# Mutating a minibinder against the transcriptional repressor SdpR

Target sequence, SdpR: MQDFLVAIADPVRRGALSIIWDGGEHCVCELMAKLGVTQSRMSRHMKALKLAGIVVDRRDAQWVRYRRNTDLPDEYNAIIEAVLNAEQHDKRNVA

Starting binder sequence: GEEDKKKLEKIVAFLEKQLKKLLEKLKKKGDKKDVKEAEYYFEKGMKTLKKLAKSGNIEKLAPAIADFILAAGTSFADLEKEVDEEDD

Predicted starting complex, target first:
């Protein structure tokens, strides 16, 4: 199992979580485009998040879709939301 | 309330558990000077978070958790590289 803290330490993975935590399912192609990384790099990042139990995947025909793992204990979610909220505020202030 | 304090203390205890797991991996593969520095930083940070959780103030605790994780984020990424690269 991937370590939780290591999984959320990478800024690309936190960017993906920012997109996914808005809700719904997200295609790897959307994540690639929004985060500006190659498909192979994005897939490796999403695998790390999946192995940490943070996201779940579903194969829908020829593509993979990711969503937040709603079975996460409250402690995991609280930490993720704290970090994502802090980054959102920092981006607003820097701009 | 006391329920809010219990929830906050559970969150900080969980974070401490995750840090201990990571430190154990670092001890097996990391530079011993870097491990001692990381242990000191984590212990000092955990004391601050535990004080905030005990006060029950989510408004101060949540940003403090985020600051701790984001400030340590480069160190976590470096730990990931050192652990994984030495295994490979």

All structures and effects on binding described here were computed, and none has been tested by experiment.

## Trial 1: F14V

F14, in the binder's first helix, lay against target F4, E75, Y76 and I79. With valine in its place, the design ranked higher and became the best so far. V14 touched only target E75 and Y76, but binder Q18 gained a hydrogen bond to that tyrosine. Removing the bulky ring probably made room for this polar pairing.

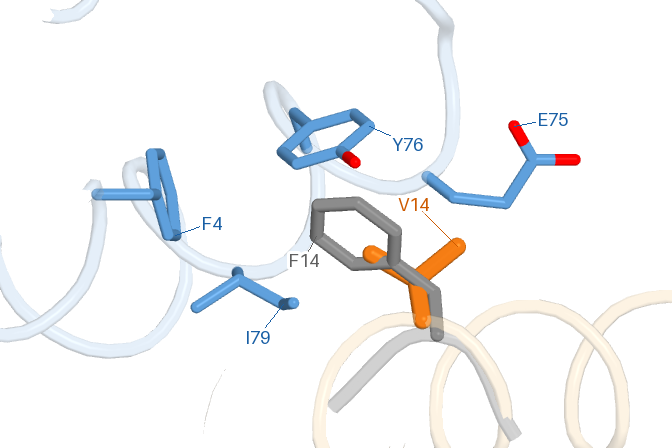
F14V beside target F4, E75, Y76 and I79, with the old side chain gray, the new one orange and target residues blue. Throughout, dashed lines are the polar contacts of just the one model drawn; the text counts only contacts that most of the models share.

## Trial 2: I11L/A66R/I69L

Binder I11 in helix 1 contacted target E75, A78 and I79; in helix 3, A66 met target V83, and I69 met target I8 and V83. The triple mutant ranked far lower than the best design so far. R66 formed a salt bridge with target D90, but L11 lost target E75, and L69 reached target L5 while binder L15 and L19 left it. Rearranged hydrophobic packing may have outweighed the new ion pair.

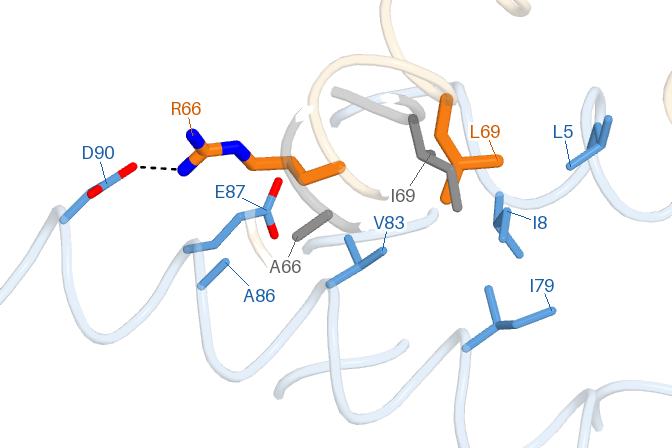
I69L and A66R near target L5, I8, V83 and D90.

## Trial 3: I11T/G73P

Threonine replaced I11, which touched target E75, A78 and I79, and proline replaced G73 in helix 3, which grazed target A9. This design ranked lower. The binder shifted, T11 kept only target I79, and binder F76 lost target L5 and A9. Either the smaller, more polar threonine or proline's tendency to distort helices could have been responsible.

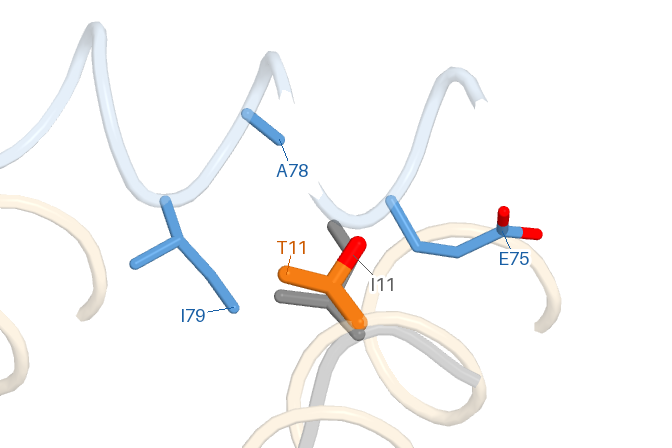
I11T beside target E75, A78 and I79.

## Trial 4: L19R/K25L

In binder helix 1, L19 rested on target L5, and K25 formed a salt bridge with target D3. Mutating both lowered the ranking. R19 only brushed target L5, and L25 found no stable partner. The likely cost was putting charge at a hydrophobic contact while removing it from an ionic one.

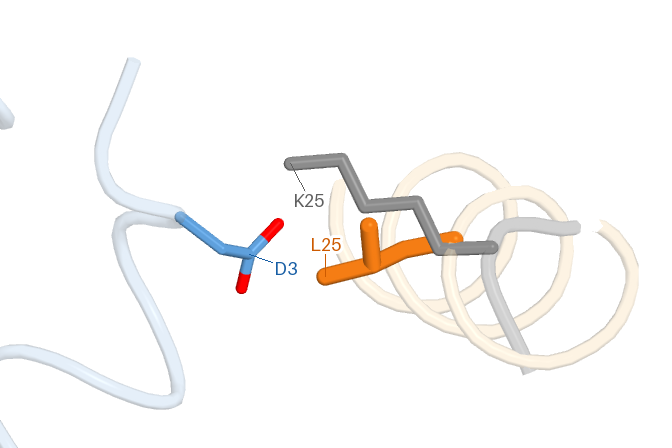
K25L beside target D3.

## Trial 5: Q18W

Q18 in binder helix 1 sat against target F4, L5 and Y76, hydrogen bonding to the last. Tryptophan here ranked far lower. The binder moved, and W18 lay on target Q2, L5 and V6, without the hydrogen bond. The indole was probably too large for the space glutamine had occupied.

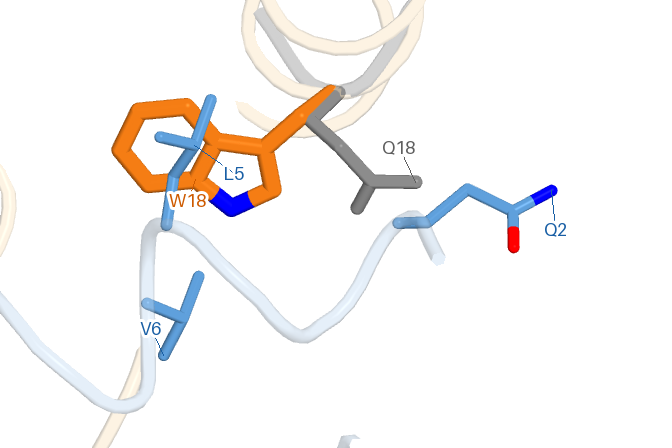
Q18W near target Q2, L5 and V6, with the old binder laid onto the new pose.

## Trial 6: Q18Y

The same glutamine, partner of target Y76, became tyrosine, and the design ranked lower. In a shifted pose, Y18 touched target Q2 and V6 and hydrogen bonded to the Q2 backbone. Both aromatic replacements abandoned target Y76, suggesting that a slimmer polar side chain suited this site.

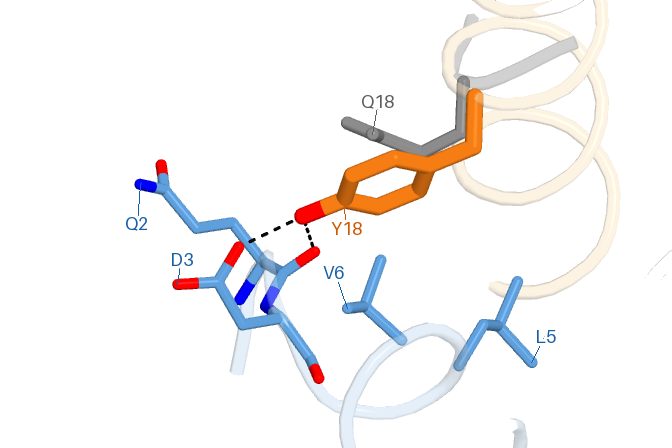
Q18Y near target Q2, D3, L5 and V6, with the old binder superimposed on the new pose.

## Trial 7: Q18E/A66K

Glutamate replaced Q18 beside target F4, L5 and Y76, while lysine replaced A66 beside target V83. The pair ranked higher and was carried forward with F14V. Although the pose shifted, E18 preserved glutamine's contacts, including the hydrogen bond. K66 stretched along target V83, A86 and E87 to form a salt bridge with D90. A carboxylate is a good acceptor for a tyrosine hydroxyl, and lysine offers both a nonpolar stem and a charged tip, so either mutation may have helped.

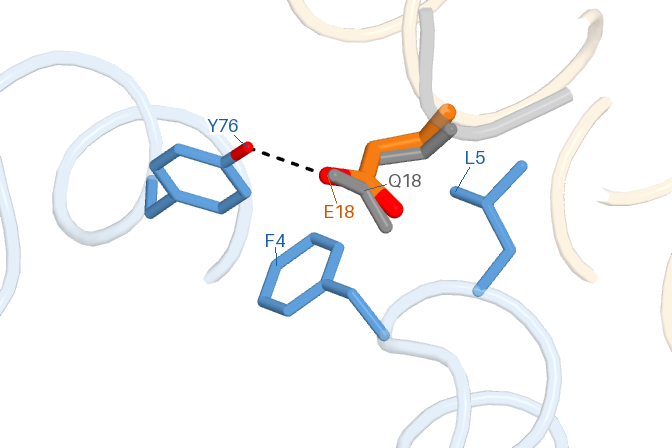
Q18E beside target F4, L5 and Y76.

## Trial 8: I69Y

Binder I69 now contacted target I8 and A9. Changing it to tyrosine sent the design far lower in the ranking. Y69 kept both partners and added target V83, while binder D88 lost a salt bridge with target R44. These contacts did not readily explain so large a drop; the polar ring may have fitted poorly among aliphatic side chains.

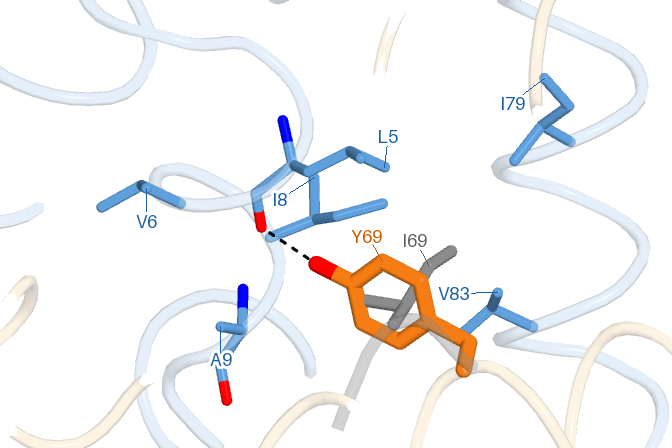
I69Y among target I8, A9, I79 and V83.

## Trial 9: K25A/I69M/E80M

Binder K25 paired with target D3, I69 touched target I8 and A9, and E80 in helix 3 met target V6 and paired with R13. The combined mutant ranked far lower. M69 spread across target F4, L5, I8, I79 and V83, but A25 and M80 made no lasting contact. Broader packing apparently did not compensate for the lost salt bridges, and methionine may itself have been a poor fit.

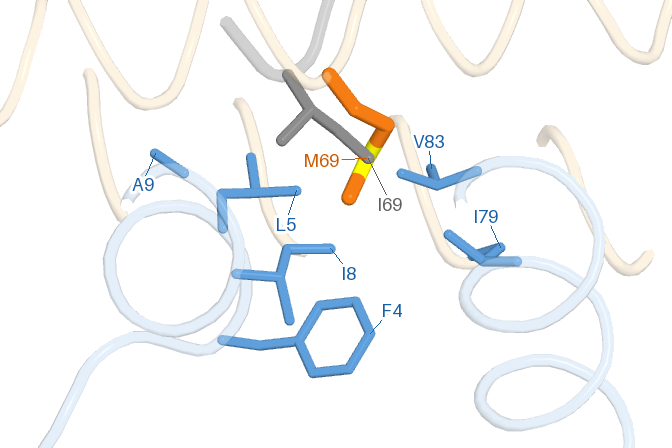
I69M among target F4, L5, I8, I79 and V83.

## Trial 10: V14M/I69L/K81T

Before mutation, V14 touched target E75, Y76 and I79, I69 touched target I8 and A9, and K81 in helix 3 touched target Q2. The result ranked far lower. M14 kept valine's partners, L69 traded target A9 for L5 and V83, and T81 made only glancing contact. No single cause was isolated, but every design replacing I69 had fallen sharply, suggesting that its β-branched shape mattered.

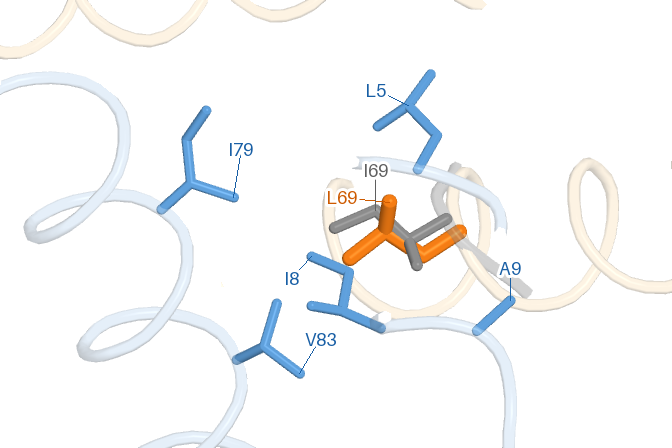
I69L among target L5, I8, A9 and V83.

## Trial 11: K25P/D88W

Binder K25 formed a salt bridge with target D3, as did D88, in the terminal loop, with target R44. Their replacement ranked lower. Neither P25 nor W88 held a steady contact. The missing ion pairs probably contributed, and proline may also have strained helix 1.

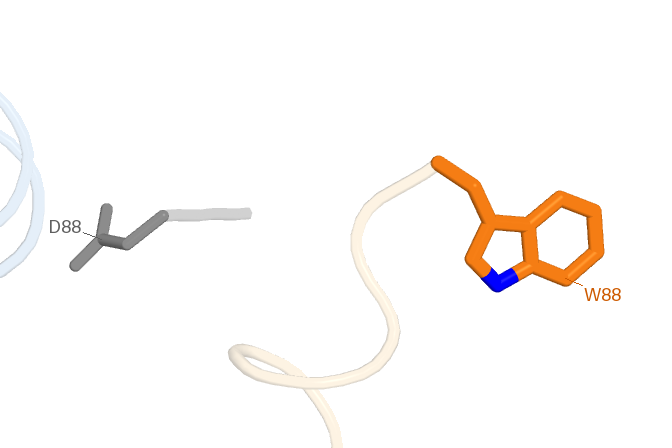
D88W, with the old binder laid onto the new pose and no target residue near enough to draw.

## Trial 12: D4M/A62E/E85K

D4 in binder helix 1 had no stable partner; in helix 3, A62 touched target A82 and E85 touched target R44. This combination ranked higher, and all three mutations joined the best design so far. E62 retained target A82 and hydrogen bonded to target N85, whereas M4 and K85 made no steady contact and binder D88 lost its salt bridge. Glutamate's reach to the asparagine amide was a plausible source of the gain, though it was not tested alone.

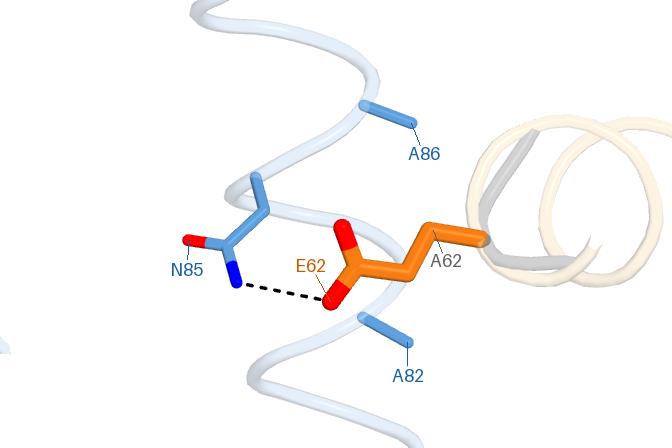
A62E beside target A82, N85 and A86.

## Trial 13: K10Y/V14M/D88S

K10 in binder helix 1 grazed target E75, V14 contacted target E75, Y76 and I79, and D88 was now unpaired. Together, the mutations ranked far lower. Y10 hydrogen bonded to target E75 and S88 brushed target R44, but M14 lost target Y76 and I79. Both designs containing M14 had fared badly, consistent with a preference for a compact residue there.

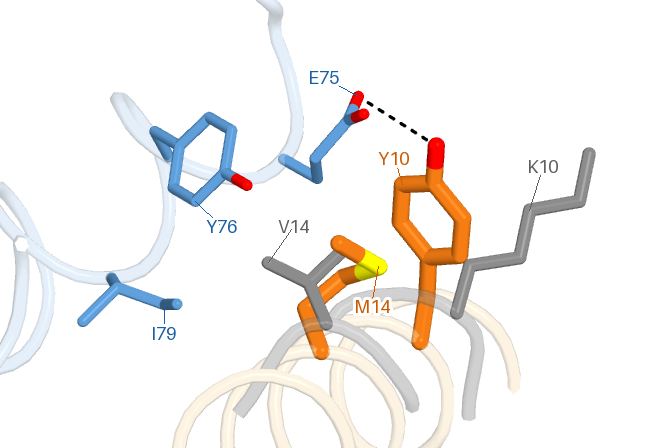
V14M and K10Y near target E75, Y76 and I79.

## Trial 14: K10R/A72V

Binder K10 lightly touched target E75, and A72 in helix 3 rested on target L5. With arginine and valine, the design ranked about the same and was not kept. R10 formed a salt bridge with target E75, while V72 stayed on target L5. The cost of stripping water from the charges may have offset their attraction.

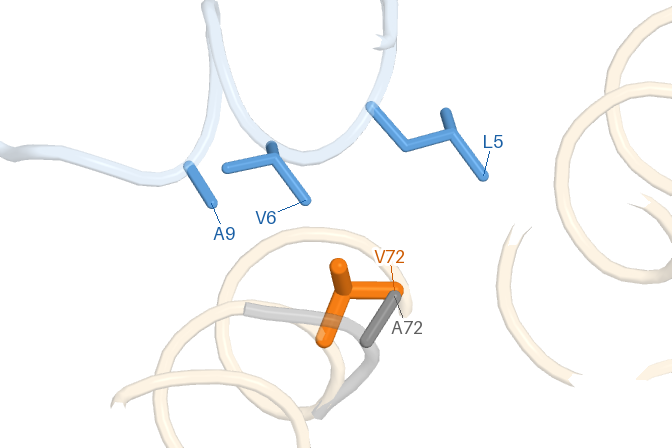
A72V beside target L5, V6 and A9.

## Trial 15: K10R/I58Y/S75V

K10, at the edge of target E75, was mutated along with I58 and S75, binder helix 3 residues lacking steady target contacts. The ranking hardly moved. R10 again paired with target E75, and binder K17 hydrogen bonded to target Y76, while Y58 and V75 remained unengaged. The added polar contacts seemed to be worth little.

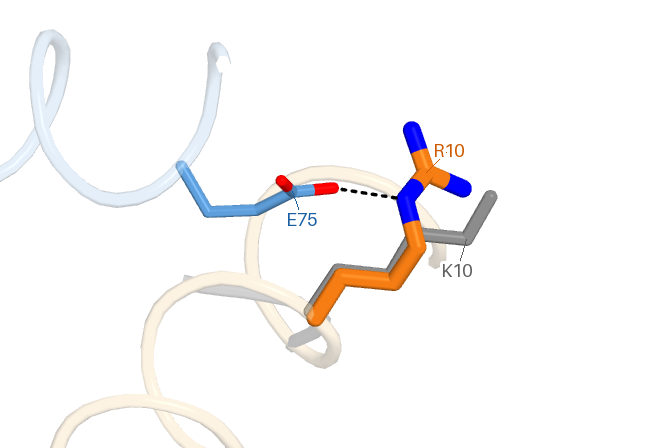
K10R beside target E75.

## Trial 16: I58Y/A72V

Binder I58 had no regular partner, and A72 touched target L5. The double mutant ranked about level with the best design so far. Y58 skimmed target A82 and N85, and V72 added target A9, perhaps burying too little extra surface to matter.

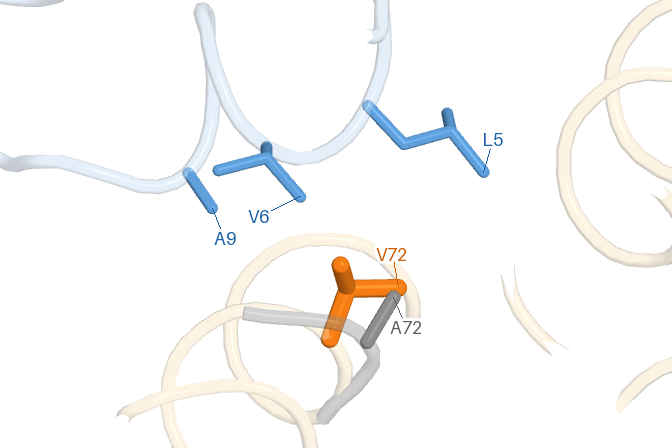
A72V near target L5, V6 and A9.

## Trial 17: K10R/I58Y/A72V

This trial combined mutations of K10, near target E75, the unengaged I58, and A72, on target L5. Again the ranking was essentially unchanged, and none was retained. R10 paired with target E75, Y58 grazed target N85, and V72 met target L5 and A9. The extra contacts showed no sign of reinforcing one another.

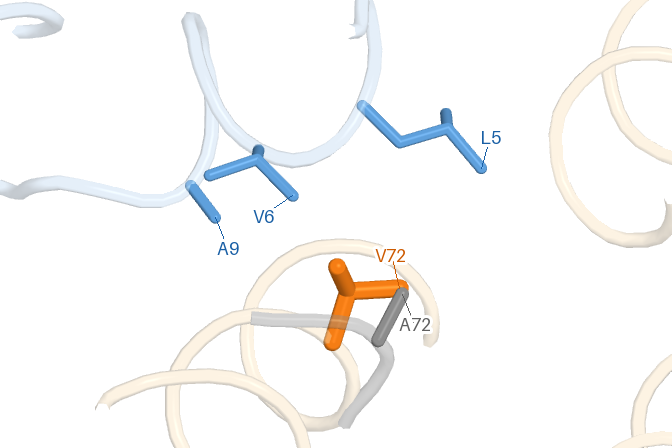
A72V with target L5, V6 and A9.

## Trial 18: E62I/E80R

Binder E62 touched target A82 and hydrogen bonded to N85, while E80 touched target V6 and paired with R13. The design lacking both glutamates ranked lower and was set aside. I62 lay against target A82 and A86 without the hydrogen bond, R80 kept only target V6, and binder D84 approached the like-charged target D10. Poorer polar complementarity was the likely reason.

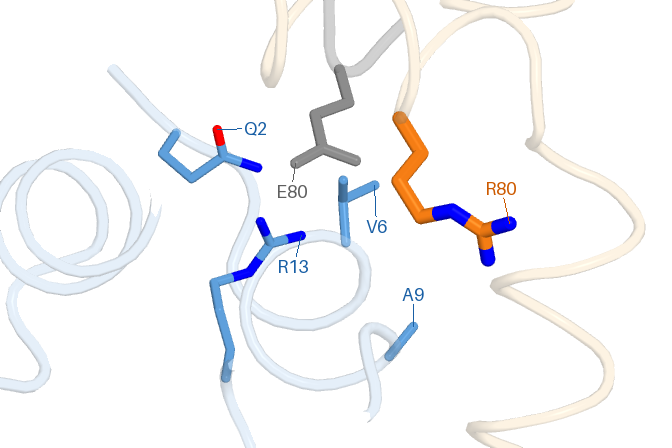
E80R near target Q2, V6, A9 and R13.

## The final design

The overall best design, from trial 12, carried D4M/F14V/Q18E/A62E/A66K/E85K. It ranked far higher than the starting design, and its interface was predicted with confidence.

Final sequence: GEEMKKKLEKIVAVLEKELKKLLEKLKKKGDKKDVKEAEYYFEKGMKTLKKLAKSGNIEKLEPAIKDFILAAGTSFADLEKEVDKEDD

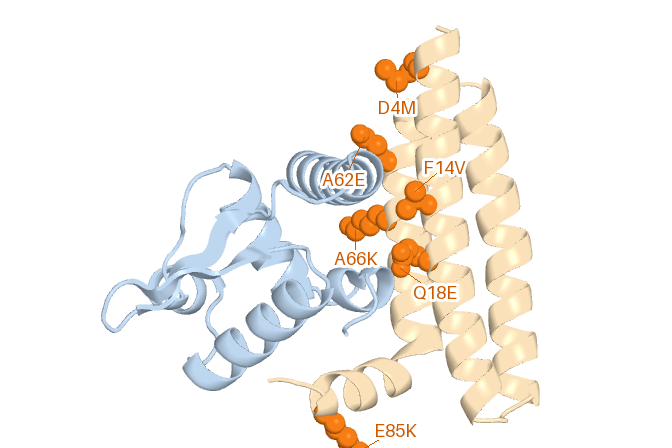
The final complex, with the target pale blue, the binder pale orange and side chains differing from the start as orange spheres.

## What SdpR wants from a binder

The predictions favored a closely fitted aliphatic core on binder helices 1 and 3. I11, a compact V14 and L15 gathered around target I79, L22 and A72 covered target L5, and I69 sat against target I8 and A9.

Around this core, they favored matched polar side chains: hydrogen bond acceptors at binder positions 18 and 62 for target Y76 and N85, lysines at 25 and 66 for target D3 and D90, and glutamate at 80 for target R13. Except at position 18, support for these pairings came only from combined mutations.

The clearest things to avoid were aromatic rings at binder positions 14, 18 and 69. Designs also ranked lower when they included other replacements of I69, methionine at 14, proline in a helix, or loss of the K25 or E80 salt bridge. Additional contacts from R10, Y58 and V72 brought no clear predicted benefit.